User: The target is the carrier domain of nonribosomal peptide synthetase resC from Aspergillus sclerotiorum.

Target sequence: ESANPAEENLARLWAQVLERKSESIRRGDNFLSLGGDSLAAMRLVNLAARDLRLTLTVADVFNSPILADQANLLRPLV

Starting minibinder sequence: SEEEIEKELIVENVQAILEIFRKKAKSSSDPEELKKRFKKEFDELLKELEEELGDDPEFYEAIKREIKGGEDAIFEVLRRKEEEEEEED

Computed backbone of the complex, before any changes:
């Protein structure tokens, strides 16, 4: 089952900040339901900028907590 | 500069976190549980920022003051909700 690269990369970061296995993260999962909190969201945003060179905000994470929806919000960090 | 962009993102993210918590406090059905959860999250946030901003203590102190002020306001909202529940019982 193929997923777009943005979802795959974001899922890896989710797994890292939530301390879960990458393969357990599905495109329909909810960051907040999986235990994401304000600190995890901050770490996720920082990792997206550092590792992926993509911009995401804490507000984006809380307003669009579903992986697939959140991946659509990623923007190039320039 | 990259340093200025990073600091602006930190300010925006802190402000967003405070606003999200403020909204949750206003709509809370369990203010006592939220007080415990928010206290834990505020403490962890401050610890993470202290580690991240160790090379700019003036900026860290400014952010800390903003977080503490927001924390106080949020806990006042929760305190009022607890009083409302007692009056209804």
């Amino acid at each position: 089952e193929s997923a777009n690269p943005a979802e795959e990369n974001l899922a890896r970061l989710w797994a890292q900040v939530l301390e879960r296995k990458s393969e357990s993260i599905r495109r329909g999962d909810n960051f907040l339901s999986l235990g994401g909190d304000s600190l995890a969201a901050m770490r996720l945003v920082n990792l997206a900028a550092r590792d992926l060179r993509l911009t995401l905000t804490v507000a984006d994470v809380f307003n669009s907590p579903i992986l697939a929806d959140q991946a659509n919000l990623l923007r190039p960090l320039v | 500069s990259e340093e200025e962009i990073e600091k602006e993102l930190i300010v925006e993210n802190v402000q967003a976190i405070l606003e999200i918590f403020r909204k949750k406090a206003k709509s809370s059905s369990d203010p006592e549980e939220l007080k415990k959860r928010f206290k834990k999250e505020f403490d962890e946030l401050l610890k993470e920022l202290e580690e991240e901003l160790g090379d700019d203590p003036e900026f860290y102190e400014a952010i800390k003051r903003e977080i503490k002020g927001g924390e106080d306001a949020i806990f006042e909202v929760l305190r009022r909700k607890e009083e409302e529940e007692e009056e209804e019982d």

Model: All structures and effects discussed here come from computation, and none has been measured in an experiment.

User: What does Glu41Met, in the binder's second helix, do in the first round?

Model: It leaves the ranking about where it was. Glu41 hydrogen bonds to the target's Ser38, including its backbone, but sits near the like-charged Asp37. Methionine gives up those bonds and rests against Asp37, while binder Glu48 adds packing against target Arg43. The lost bonds and the relieved repulsion may roughly cancel. The starting design remains the template, the best design so far, on which the next substitution is made.

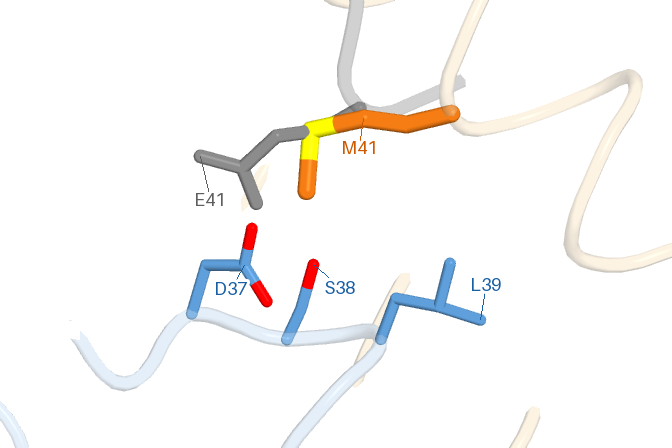
Glu41Met near target Asp37, Ser38 and Leu39, with the old side chain in gray, the new one in orange and the target's residues in blue. In every panel, a dashed line is a polar contact in that particular model; the discussion ignores those that don't recur across predictions.

User: What about Ala16Thr, in the first helix?

Model: The modelled interaction gets stronger. Alanine touches only Ala59 of the target, whereas threonine reaches Val58 as well, so its small branched side chain plausibly fits this hydrophobic spot more fully. Elsewhere, binder Glu2 comes to lie against target Leu77 and Val78, and Glu6 forms a salt bridge with target Arg53. Binder Glu41 loses both its closeness to Asp37 and a hydrogen bond to Ser38. Thr16 goes into the template.

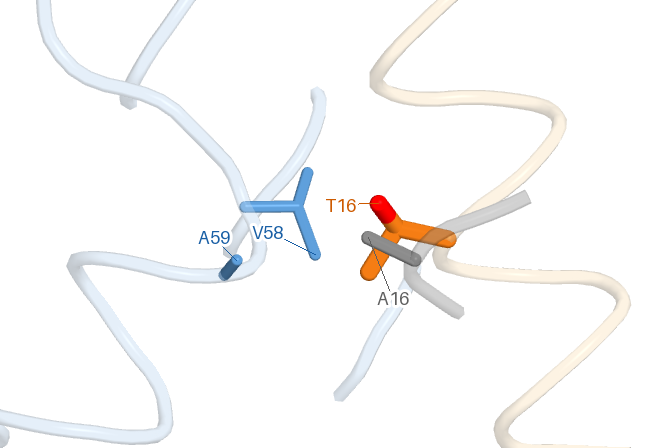
Ala16Thr beside target Val58 and Ala59.

User: How do Ile17Thr and Ile20Met fare together?

Model: The pair is far inferior by the score. In the template, these first-helix isoleucines cover a largely hydrophobic surface: Ile17 lies against the target's Ser38, Met42 and Val58, and Ile20 against its Phe62. With the substitutions, the binder has no reliably predicted placement. A smaller, more polar threonine and a more flexible methionine may cover that surface poorly, but their effects cannot be separated. Neither is kept.

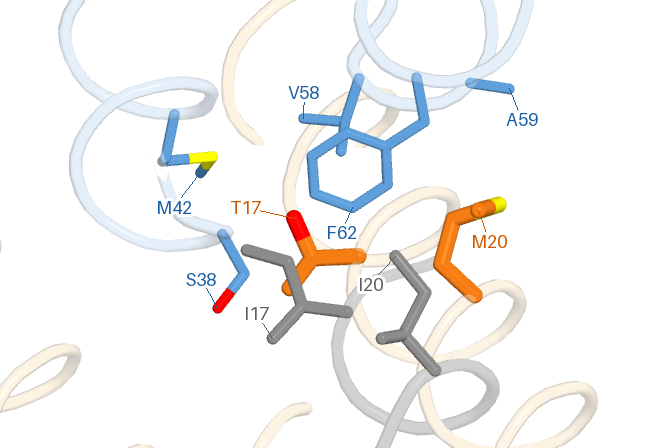
Ile17Thr and Ile20Met with target Ser38, Met42, Val58, Ala59 and Phe62.

User: And Glu2Arg with Leu45Ala?

Model: This design ranks much worse. Glu2, at the start of the first helix, makes a salt bridge with target Arg53 and touches Leu77 and Val78, while Leu45 in the second helix meets target Leu39. The new complex is too uncertain to read contacts from. Arginine would bring a positive charge toward Arg53, and alanine would remove hydrophobic bulk beside Leu39, so either could be responsible. The template is unchanged.

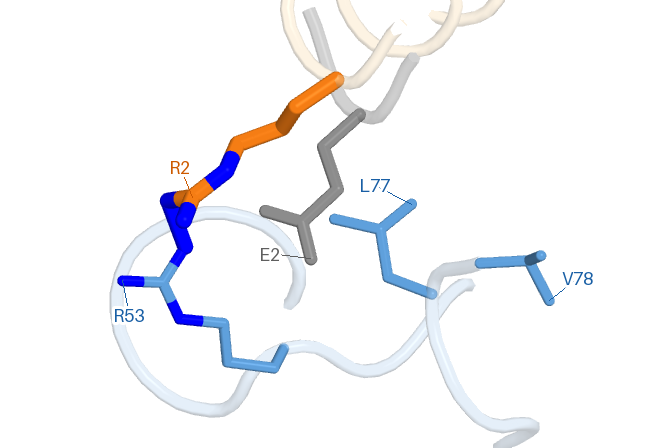
Glu2Arg near target Arg53, Leu77 and Val78.

User: What happens with Glu44Tyr and Glu48Gln, both in the second helix?

Model: Together they are predicted to destabilize the complex severely. Binder Glu44 normally lies against target Leu39, and Glu48 both touches Arg43 and forms a salt bridge with it. After the change, no dependable binding arrangement emerges. Removing both negative charges near that arginine may be costly, or the tyrosine ring may not fit at position 44. The pair is discarded without showing which matters more.

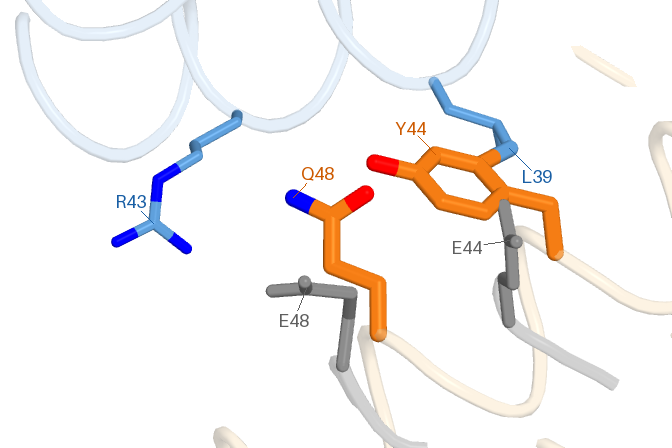
Glu44Tyr and Glu48Gln beside target Leu39 and Arg43.

User: What does Ile20Val do on its own?

Model: The modelled interaction gets weaker. Valine still touches the target's Phe62, as isoleucine does, but it is a carbon shorter and may fit the ring less closely. Binder Glu52 also loses its contact with target Asn46. Ile20 stays.

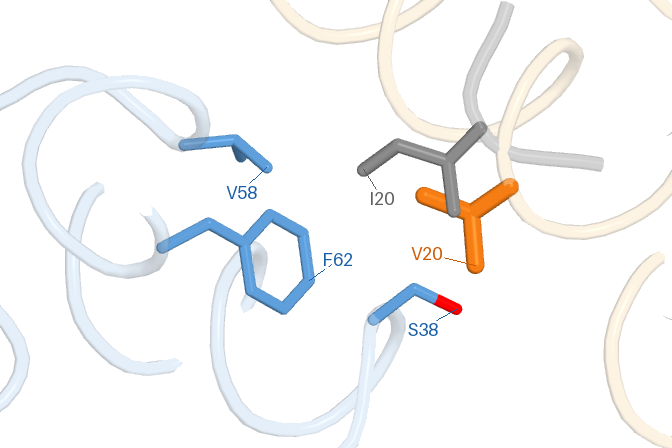
Ile20Val with target Ser38, Val58 and Phe62.

User: And Ile20Trp at the same position?

Model: It ranks worse than the template. Tryptophan keeps the Phe62 contact, but the interface shifts elsewhere. Binder Leu45 gains target Met42, and Glu41 recovers its hydrogen bond to Ser38 along with its unfavorable approach to Asp37. In the first helix, Glu2 leaves target Leu77, Leu9 leaves Thr55, and the salt bridge from Glu6 to Arg53 breaks. The large ring may change how that helix sits. It is not carried forward.

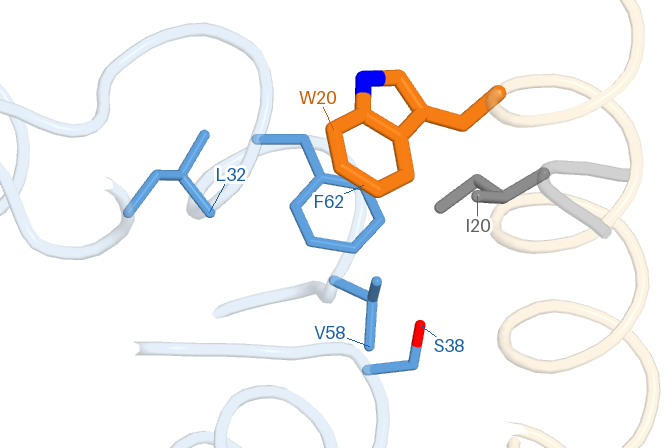
Ile20Trp with target Leu32, Ser38, Val58 and Phe62.

User: How does Asn13Leu, in the first helix, turn out?

Model: By the score, it is far inferior. Asn13 nestles against the target's Met42 and Val58 and hydrogen bonds to the backbone of Val58. Leucine is similar in size, but its side chain cannot make that bond, and the prediction no longer settles on a trustworthy placement. This suggests that a polar group helps position the helix even among hydrophobic neighbors. The template keeps Asn13.

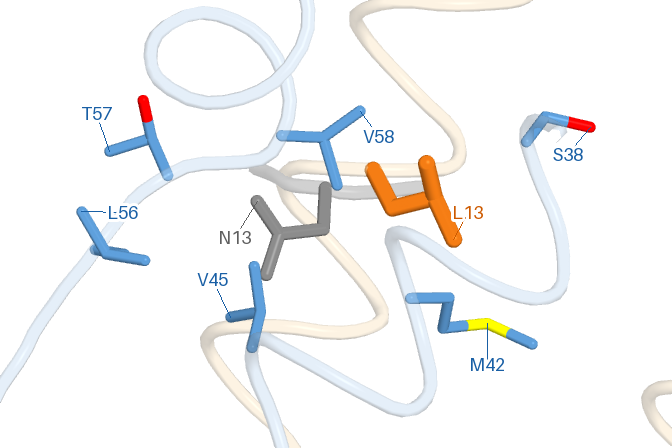
Asn13Leu among target Ser38, Met42, Val45, Leu56, Thr57 and Val58.

User: What about Ile10Met combined with Ile20Tyr?

Model: The combination is predicted to destabilize the complex. In the first helix, Ile10 only grazes the target's Met42 and Asn46, and methionine grazes Met42 alone. Tyr20 lies against Phe62, as isoleucine does. These contacts explain little, and neither substitution can be singled out, although the result fits the earlier hints that isoleucine's shape suits position 20. Both are dropped.

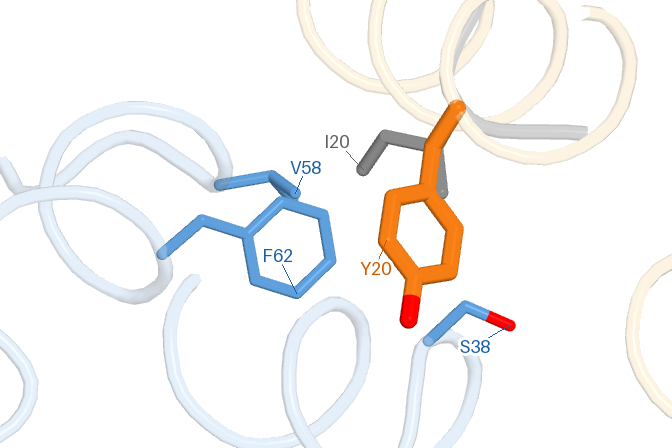
Ile20Tyr near target Ser38, Val58 and Phe62.

User: What is the effect of Glu48Asp?

Model: The design ranks better. Aspartate preserves the salt bridge with target Arg43, though it lacks glutamate's additional packing against that residue. Elsewhere, binder Glu41 moves close to the like-charged Asp37 again, and Glu52 loses touch with target Asn46. None of this is an obvious gain, but a shorter side chain has less freedom to lose when it pairs with arginine, which may help. Asp48 joins Thr16 in the template.

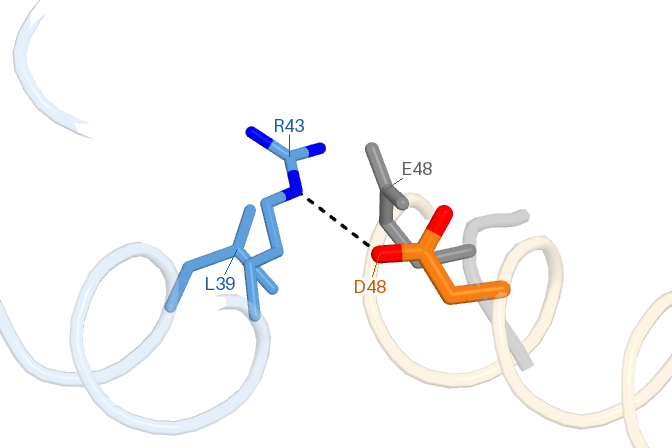
Glu48Asp beside target Leu39 and Arg43.

User: Back in the first helix, what does Thr16Met do?

Model: The modelled interaction becomes much weaker. Threonine sits against the target's Val58 and Ala59, whereas with methionine the binder's position cannot be predicted with confidence. Since both alanine and threonine are accommodated, the likely problem is too little room for a long side chain. Thr16 is retained.

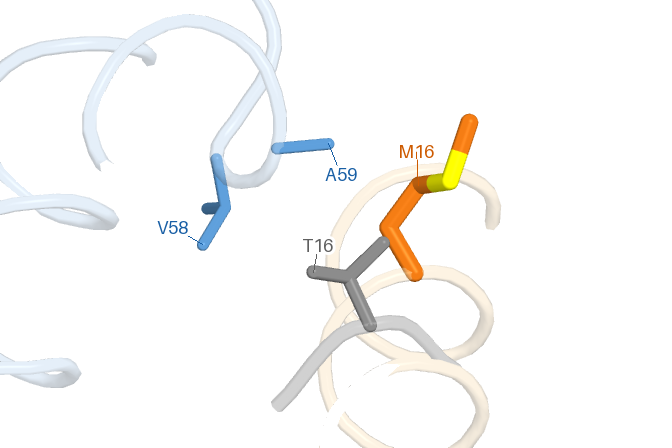
Thr16Met beside target Val58 and Ala59.

User: How about Glu41Ile with Glu52Gln, in the second helix?

Model: This pair is predicted to stabilize the complex. Isoleucine removes the negative charge near target Asp37 and lightly brushes Leu39. Gln52 hydrogen bonds to target Asn46, where glutamate has no consistent contact. Methionine also removed the charge at position 41 without improving the ranking, so charge relief may not be the whole explanation. Isoleucine's shape, the new hydrogen bond or both could contribute, and the two substitutions enter the template together.

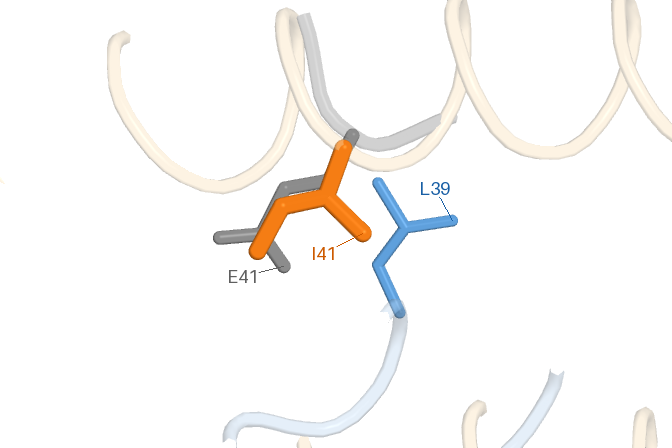
Glu41Ile beside target Leu39.

User: And Asn13Ala?

Model: It ranks far worse. Alanine offers much less surface to the target's Met42 and Val58 and cannot replace asparagine's hydrogen bond to the Val58 backbone. No reliable arrangement of the complex is found. Leucine and alanine differ greatly in size but both lack the amide, which points to that bond as the likely requirement. Asn13 remains.

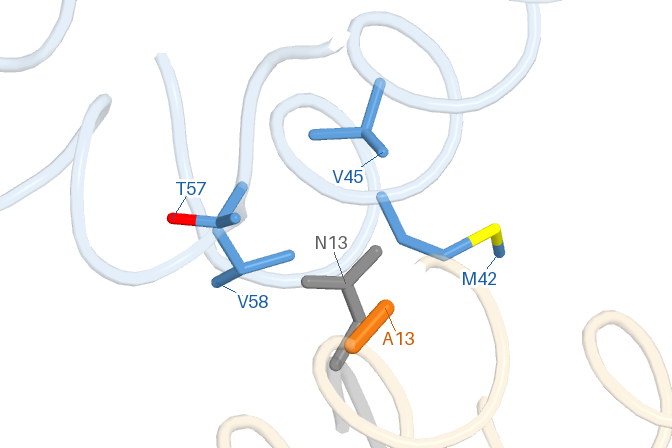
Asn13Ala with target Met42, Val45, Thr57 and Val58.

User: What does Asp48Tyr change?

Model: By the score, it is about level with the template. The salt bridge to target Arg43 disappears, but tyrosine spreads across Leu39, Met42 and Arg43 and hydrogen bonds to Asn46. In the binder's first helix, Ile5 takes over from Glu2 in touching target Val78. The broader contact seems to compensate for the lost charge pair, so an acid is not indispensable here. With no clear gain, Asp48 stays.

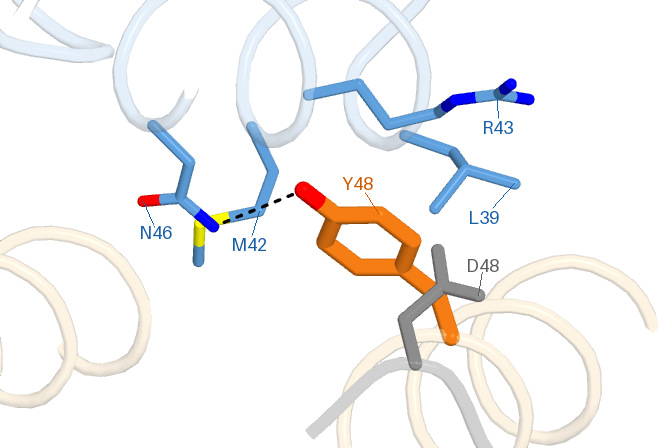
Asp48Tyr with target Leu39, Met42, Arg43 and Asn46.

User: What about Ile67Val, in the third helix?

Model: It is superior by the score. Neither isoleucine nor valine makes a lasting contact with the target, and the only change at the interface is that binder Phe21 stops touching target Ser38. The contacts do not account for the gain, though a small adjustment within the binder's own fold is possible. Val67 becomes part of the template.

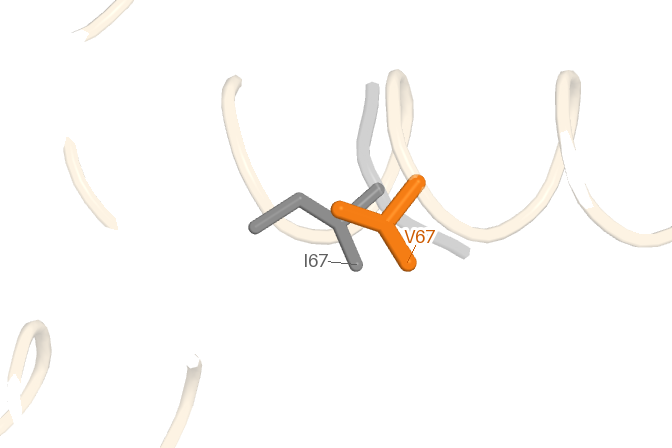
Ile67Val, with no target residue close enough to be drawn.

User: How do Leu53Tyr and Ala62Met fare?

Model: They are predicted to destabilize the complex greatly. Binder positions 53 and 62, in the second and third helices, have no persistent target contact before or after, so the interface offers no explanation. Both new side chains are larger and might disturb how the binder's helices fit together. The template keeps Leu53 and Ala62.

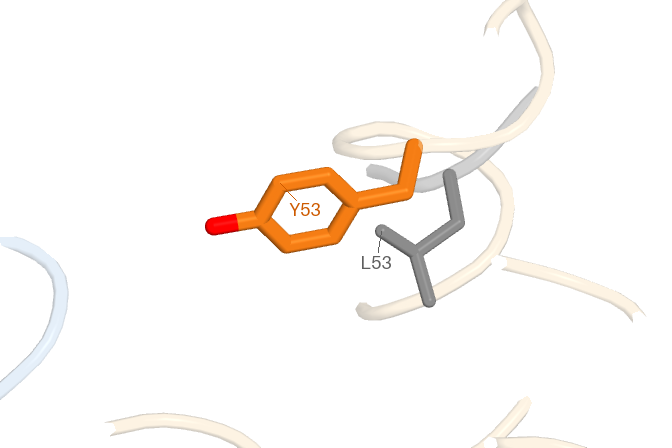
Leu53Tyr, with no target residue near enough to be shown.

User: And Phe21Asn, in the first helix?

Model: The modelled interaction gets stronger. Phe21 has no steady hold on the target in this template, while asparagine forms a hydrogen bond with its Ser38. A small amide plausibly suits that polar residue better than an aromatic ring does. Asn21 is carried forward.

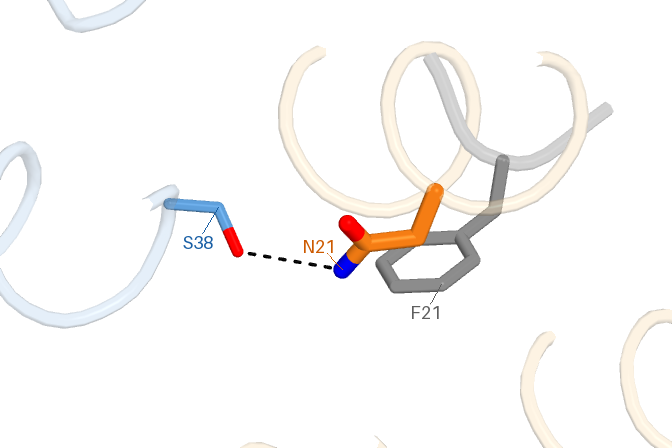
Phe21Asn beside target Ser38.

User: Which design is best overall?

Model: It is the one carrying Ala16Thr, Phe21Asn, Glu41Ile, Glu48Asp, Glu52Gln and Ile67Val. It ranks far better than the start and has a confidently predicted interface, although whether it really binds is unknown.

Final sequence: SEEEIEKELIVENVQTILEINRKKAKSSSDPEELKKRFKKIFDELLKDLEEQLGDDPEFYEAIKREVKGGEDAIFEVLRRKEEEEEEED

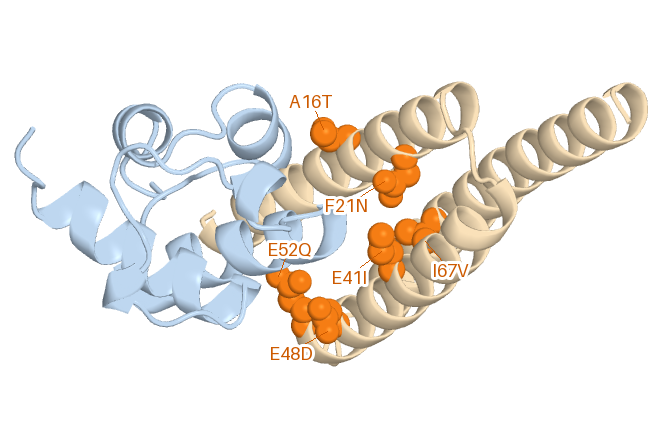
The whole final complex, with the target in pale blue, the binder in pale orange and the side chains that differ from the start as orange spheres.

User: So what does this target want from a binder?

Model: The predictions favor a first helix fitted closely to the target's Met42, Val58, Ala59 and Phe62. On the binder, that means Asn13 to hydrogen bond with the Val58 backbone, a compact Thr16, and isoleucines at 17 and 20, though position 17 is never varied alone. Around this patch, Asn21 gives target Ser38 a polar partner, Leu9 meets Thr55, and Glu2 pairs with Arg53.

In the second helix, they favor hydrophobic Ile41 against target Leu39 and acidic residues toward Arg43. Glu44 touches Leu39 and forms a salt bridge with Arg43, which Asp48 also engages, although tyrosine does about as well at 48. Gln52 arrives together with Ile41, but its hydrogen bond to Asn46 is not a steady feature of the final model.

The predictions argue against a nonpolar residue at 13, a long side chain at 16, and valine or a large ring at 20. Judging only from paired substitutions, they also caution against reversing the charge at 2, trimming Leu45, or removing the acids at 44 and 48 together. Away from the target, they favor Val67 and disfavor enlarging positions 53 and 62 at once.